# Substitutions in a minibinder against a glycosyl transferase family 28 protein

The target was a bacterial glycosyl transferase family 28 C-terminal domain-containing protein.

Target sequence: MIFVTVGNHYQGFDRLLKKVDEIAPRLTDDIVVQKGYSEYCPQHTRYFDFVPMDEAVEFIKKSNLVISHAGIGTIILCKEHGKPLIIFPRRKKFGEHGTDHQMEIAKALEDRKEAHIHVIYEETRLEEKIKEILKDKGRYVSLGNEGRSNLIGIIKTFIEK

Starting binder sequence: MDELKKAALKFIDIFKEEAEKDDDGGSGFSEEAEKEFDKQIDILFNQEIFVEALFPPYGPYFPKNFSPNDPDDREEFSDLAEVLFYDVYRDLQ

All structures and outcomes below were computed from models of the binding interface; none was measured.

## Asp72→Asn and Phe85→Leu

The first mutant carried Asp72→Asn and Phe85→Leu, both in binder helix 4, and ranked lower than the starting design. Asp72 had formed hydrogen bonds with the target's His97 and Thr99, while Phe85 had rested against target Ile155. Asparagine removed a charge and leucine an aromatic ring. Either loss could have mattered, but the mutant could not be placed reliably on the target, so its contacts were unknown. The starting design remained the parent sequence.

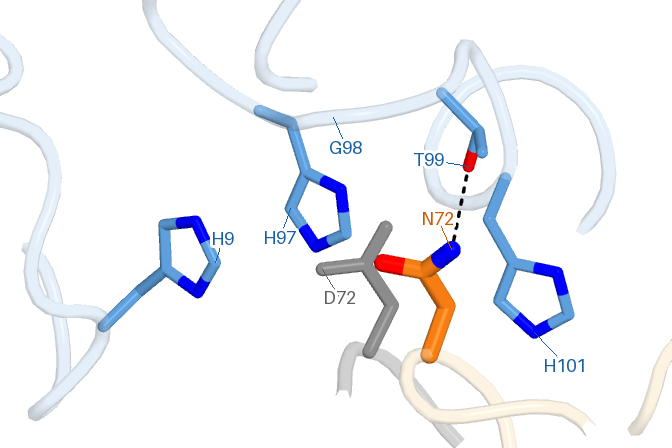
Asp72→Asn, with the old side chain in gray, the new one in orange and target residues, including His97 and Thr99, in blue. Each close-up shows one of several predicted models, with close polar atoms joined by dashes; the text goes by what most predictions agree on, which may be fewer bonds.

## Ala8→Ile and Pro63→Met

Ala8→Ile in helix 1, paired with Pro63→Met in a loop, came out behind in the prediction. In the parent sequence, Ala8 touched target Ile159 and Pro63 lay against target His101. Both replacements were larger and hydrophobic. The β-branched isoleucine or the long methionine may have fitted poorly, though the modelled complex was too uncertain to tell. Neither was kept.

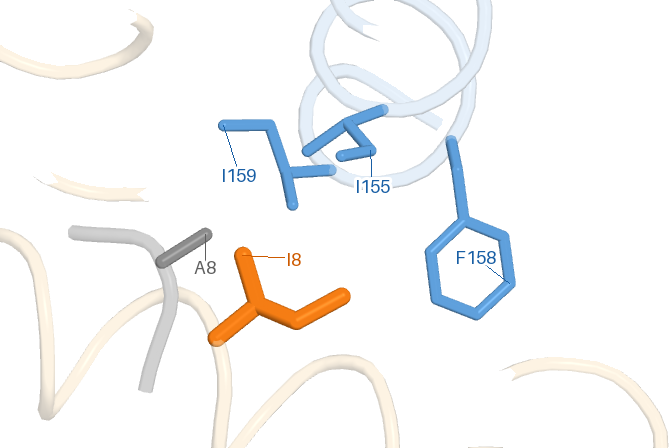
Ala8→Ile beside the target's Ile155, Phe158 and Ile159.

## Asp72→Glu and Tyr86→Arg

Two helix 4 substitutions, Asp72→Glu and Tyr86→Arg, were together predicted to be harmful and were dropped. Glutamate kept the charge of Asp72 but added a methylene group, which might have disturbed the hydrogen bonds to target His97 and Thr99. Tyr86 had covered the target's Met53, Asp54 and Val57. Arginine could in principle pair with that aspartate, but would probably suit its two nonpolar neighbours less well than a ring. No dependable binding geometry emerged to test either idea.

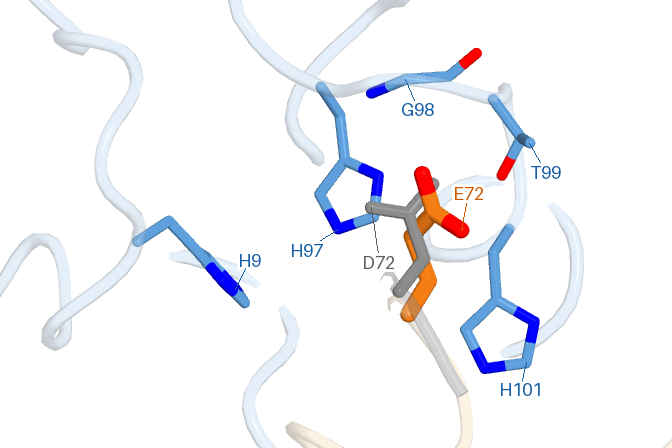
Asp72→Glu near target residues His97, Gly98 and Thr99.

## Ala8→Tyr and Asp91→Gln

The mutant with Ala8→Tyr in helix 1 and Asp91→Gln in helix 4 underperformed in silico, leaving the parent sequence unchanged. Asp91 had made a salt bridge with target Lys156, which neutral glutamine could not reproduce. Tyrosine put a broad, rigid ring where alanine had met target Ile159. Lost charge pairing and crowding were both plausible causes, but the mutant's position on the target was unresolved.

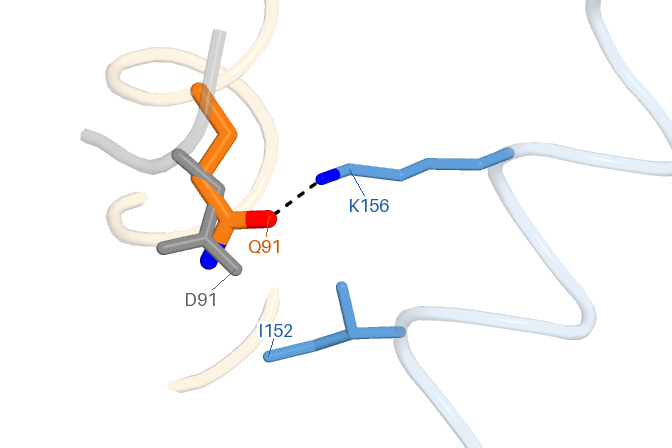
Asp91→Gln with the target's Ile152 and Lys156.

## Glu18→Tyr and Tyr86→Phe

Combining Glu18→Tyr in helix 1 with Tyr86→Phe in helix 4 gave a mutant that ranked lower and was set aside. Glu18 had lain against target Pro52, and Tyr86 against target Met53, Asp54 and Val57. Phenylalanine preserved the ring but lacked the hydroxyl, a possible partner for the target's aspartate. Without a trustworthy model of the new contacts, that loss could not be separated from the added bulk at binder position 18.

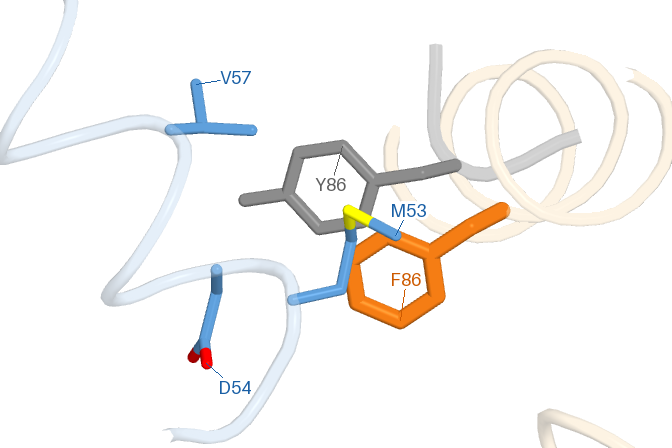
Tyr86→Phe alongside target Met53, Asp54 and Val57.

## Glu18→Ala and Glu76→Gln

Glu18→Ala in helix 1 and Glu76→Gln in helix 4 came out ahead in the prediction, and both entered the parent sequence. Ala18 gave up the contact with target Pro52 and found no consistent replacement. Gln76, like the glutamate before it, leaned on target Ile72 and hydrogen-bonded to its backbone, and it added a hydrogen bond to the backbone of target Ala70. Elsewhere, binder Tyr61 lost its hydrogen bond to target Arg112.

An amide can donate as well as accept hydrogen bonds, and costs less to bury than a carboxylate. That may have suited this stretch of target backbone, although the benefit could not be assigned to either substitution alone.

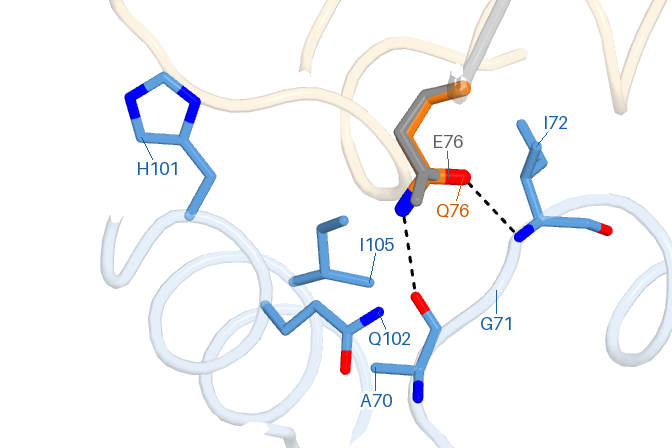
Glu76→Gln near the target's Ala70, Gly71 and Ile72.

## Phe85→Leu and Leu92→Asp

With Phe85→Leu and Leu92→Asp in helix 4, the binder ranked far lower than the new parent sequence, and the pair was discarded. Phe85 had contacted target Ile155, whereas Leu92 had no persistent target partner. The prediction did not settle on a bound arrangement. Leucine at position 85 had now appeared in two lower-ranking mutants, suggesting a preference for phenylalanine. Aspartate, a poor helix former, may also have frayed the end of helix 4.

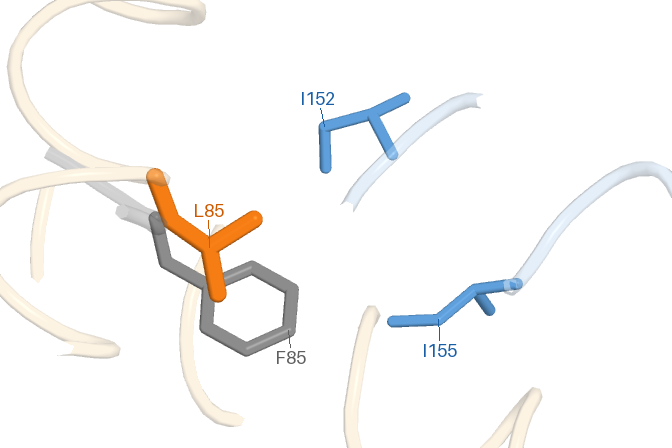
Phe85→Leu next to target Ile152 and Ile155.

## Leu9→Ala and Asp72→Arg

Leu9→Ala in helix 1 and Asp72→Arg in helix 4 underperformed in silico and were not retained. Leu9 had only grazed target Ile159. Asp72, in the current parent sequence, hydrogen-bonded to the target's His97 and Thr99 and to the backbone of its Gly98 and Thr99. A long, positive arginine seemed unlikely to replace a compact acceptor at this loop, and trimming Leu9 might have loosened the binder's own packing. The mutant's placement was too doubtful to confirm either.

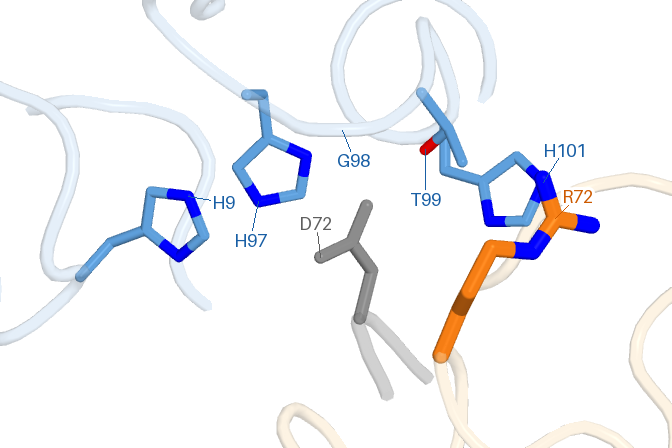
Asp72→Arg, laid onto the earlier design's pose, with target His97, Gly98 and Thr99.

## Met1→Trp and Val83→Ser

Met1→Trp at the amino terminus, together with Val83→Ser in helix 4, was predicted to be very harmful. Met1 had touched target Phe158, and Val83 had nestled against Gly73, Ile76 and Leu77 on a target helix. A small, polar serine would be expected to cover that nonpolar patch poorly. No reliable complex was obtained, however, and the bulky tryptophan could have contributed. The parent sequence stayed as it was.

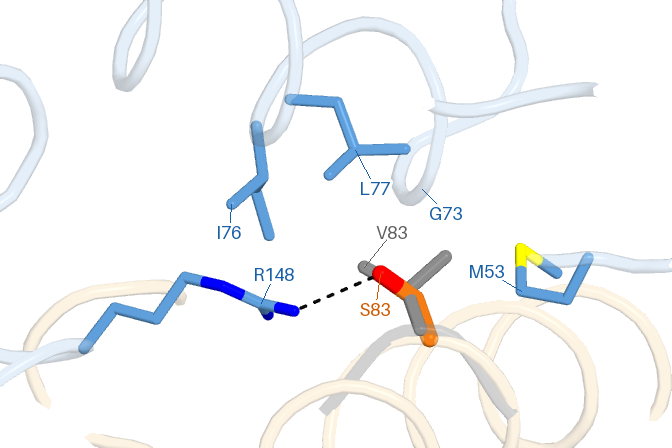
Val83→Ser with target residues including Gly73, Ile76 and Leu77.

## Leu80→Met and Phe85→Trp

The helix 4 pair Leu80→Met and Phe85→Trp came out behind in the prediction and was dropped. Leu80 had met target Ile72, and Phe85 target Ile155. Both replacements remained hydrophobic, so shape may have mattered, methionine being more flexible than leucine and tryptophan larger than phenylalanine. How they sat against the target could not be established.

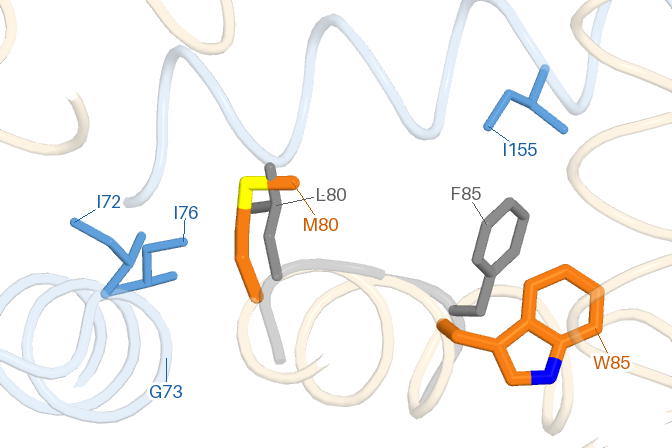
Leu80→Met and Phe85→Trp with the target's Ile72, Gly73, Ile76 and Ile155.

## Asp72→Asn and Tyr86→Lys

A mutant bearing Asp72→Asn and Tyr86→Lys in helix 4 ranked lower and was not carried forward. It lacked both the carboxylate that had engaged target His97 to Thr99 and the ring that had covered target Met53, Asp54 and Val57. Its own contacts were uncertain. Every mutant altering either position had fallen behind, which suggested that both original residues were useful, although neither was ever changed alone.

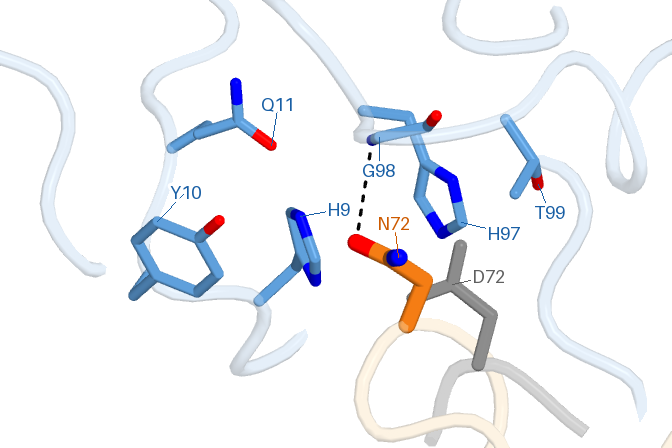
Asp72→Asn near target residues including His9, His97 and Thr99.

## Ala53→Ile and Leu84→Glu

Ala53→Ile in helix 3 and Leu84→Glu in helix 4 came out far behind in the prediction, so neither was kept. Binder Ala53 had only brushed target Leu151, while Leu84 had sat against the target's Leu151 and Ile155. Burying a charge among those aliphatic side chains would probably be costly, and the larger isoleucine might have crowded the same area. The model offered no credible bound geometry to distinguish these explanations.

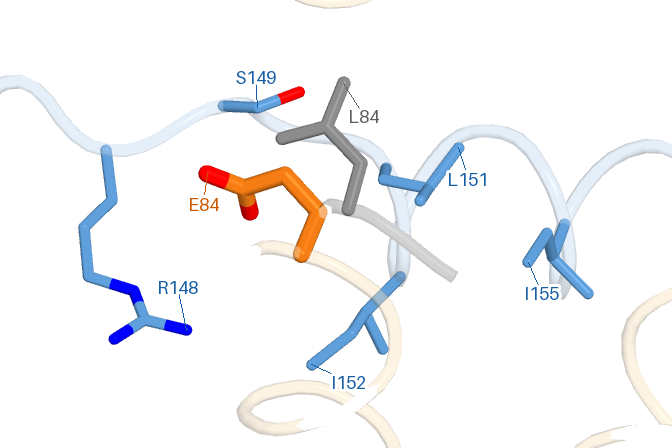
Leu84→Glu beside the target's Arg148, Leu151, Ile152 and Ile155.

## Ala8→Met and Pro57→Glu

The mutant with Ala8→Met in helix 1 and Pro57→Glu in helix 3 outperformed the parent sequence in silico by a wide margin and replaced it. Where Ala8 had reached only target Ile159, Met8 spread across the target's Ile155, Phe158 and Ile159. Pro57 had lacked a stable target contact, but Glu57 touched target Ser149 and hydrogen-bonded to it.

Other contacts shifted too. Binder Leu9 settled against target Ile159, binder Tyr58 met target Ser149, and binder Gly26 formed a main-chain hydrogen bond with target Val51. Binder Gln76 lost its bond to target Ala70, so that bond appeared dispensable.

Flexible, unbranched methionine may have followed the hydrophobic surface better than the isoleucine or tyrosine tried earlier, and removing proline may have relaxed helix 3. Each position 8 variant had a different partner substitution, so the credit remained shared.

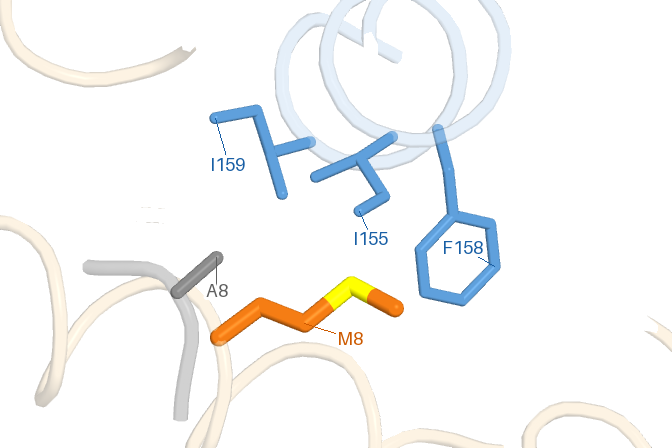
Ala8→Met with target Ile155, Phe158 and Ile159.

## Asp23→Val and Pro63→Ser

Two loop substitutions, Asp23→Val and Pro63→Ser, were jointly predicted to be helpful and joined the parent sequence. Asp23 had made glancing contact with target Pro52, and Val23 had no regular target partner. Ser63 only skimmed target His101, on which proline had rested. Meanwhile, binder Glu75 gained a hydrogen bond to target His97, and binder Asp72 lost one to the backbone of target Gly98. The substituted residues' own contacts did not explain the improvement, which may have come indirectly from adjustment of the loops.

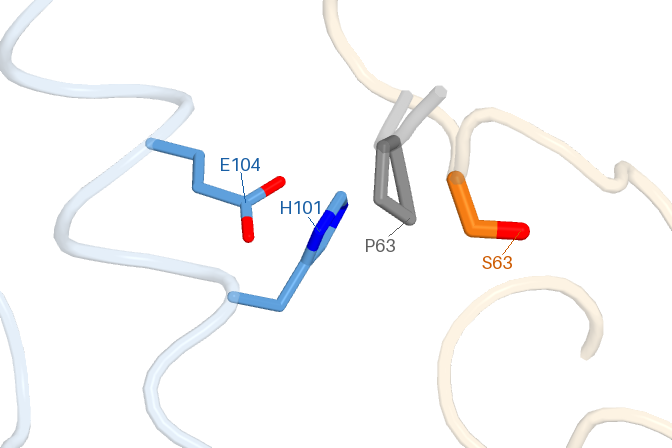
Pro63→Ser near the target's His101 and Glu104.

## Leu80→Phe and Asp91→Glu

With Leu80→Phe and Asp91→Glu in helix 4, the mutant ranked lower, and neither substitution was adopted. Phe80 kept leucine's contact with target Ile72 and also reached target Ile76. Glu91 preserved the salt bridges that Asp91 had made with target Arg148 and Lys156. These local contacts did not account for the result.

Farther away, binder Phe62 gained contact with target Ile72 while binder Tyr58 lost it. Backbone hydrogen bonds from binder Gly26 to target Val51 and from binder Tyr61 to target His101 also disappeared. The larger side chains may have shifted the binder enough to disturb other parts of the interface.

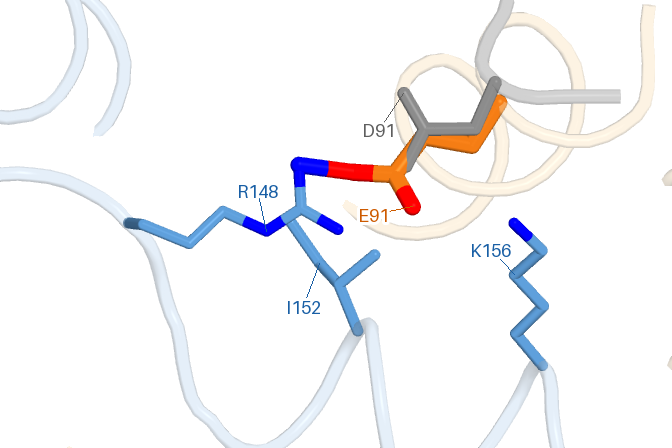
Asp91→Glu with target Arg148, Ile152 and Lys156.

## The resulting design

The best design carried Ala8→Met, Glu18→Ala, Asp23→Val, Pro57→Glu, Pro63→Ser and Glu76→Gln. It ranked far higher than the starting design, and its interface was predicted with confidence.

Final binder sequence: MDELKKAMLKFIDIFKEAAEKDVDGGSGFSEEAEKEFDKQIDILFNQEIFVEALFPEYGPYFSKNFSPNDPDDREQFSDLAEVLFYDVYRDLQ

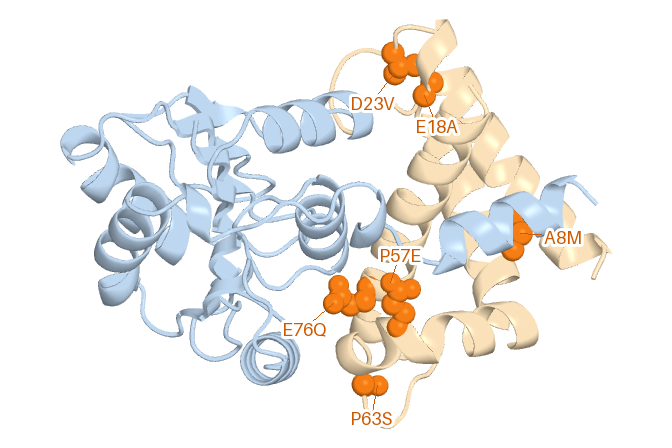
The whole final complex, with the target in pale blue, the binder in pale orange and the side chains that differ from the start as orange spheres.

## What the predictions favored for this target

The predictions favored well-fitted hydrophobic side chains along the target's C-terminal helix, from Leu151 to Ile159. The binder supplied Met8 and Leu9 from helix 1, Phe50 from helix 3, and Leu84, Phe85 and Val88 from helix 4. A second nonpolar surface, around target Ile72, Ile76 and Leu77, took the binder's aromatic Tyr58 and Tyr61 and aliphatic Leu80 and Val83. Tyrosine was favored at binder position 86, where it covered target Met53 and Val57 and, in the final model, hydrogen-bonded to target Asp54.

Around these patches, the favored binder had a short acidic Asp72 and a Glu75 facing the target's His97 loop, a neutral Gln76 beside target Ile72, a hydrogen-bonding Glu57 at target Ser149, and an acidic Asp91 paired with target Arg148 and Lys156.

Because substitutions came in pairs, the warnings about single positions remained inferences. The largest predicted setbacks all included a polar or charged replacement for a hydrophobic helix 4 residue, at Val83, Leu84 or Leu92. The predictions also disfavored every mutant that replaced binder Asp72, Leu80, Phe85, Tyr86 or Asp91, even conservatively. Extra bulk alone was no guide: it was favored only in a mutant whose new local contacts came with gains elsewhere in the interface.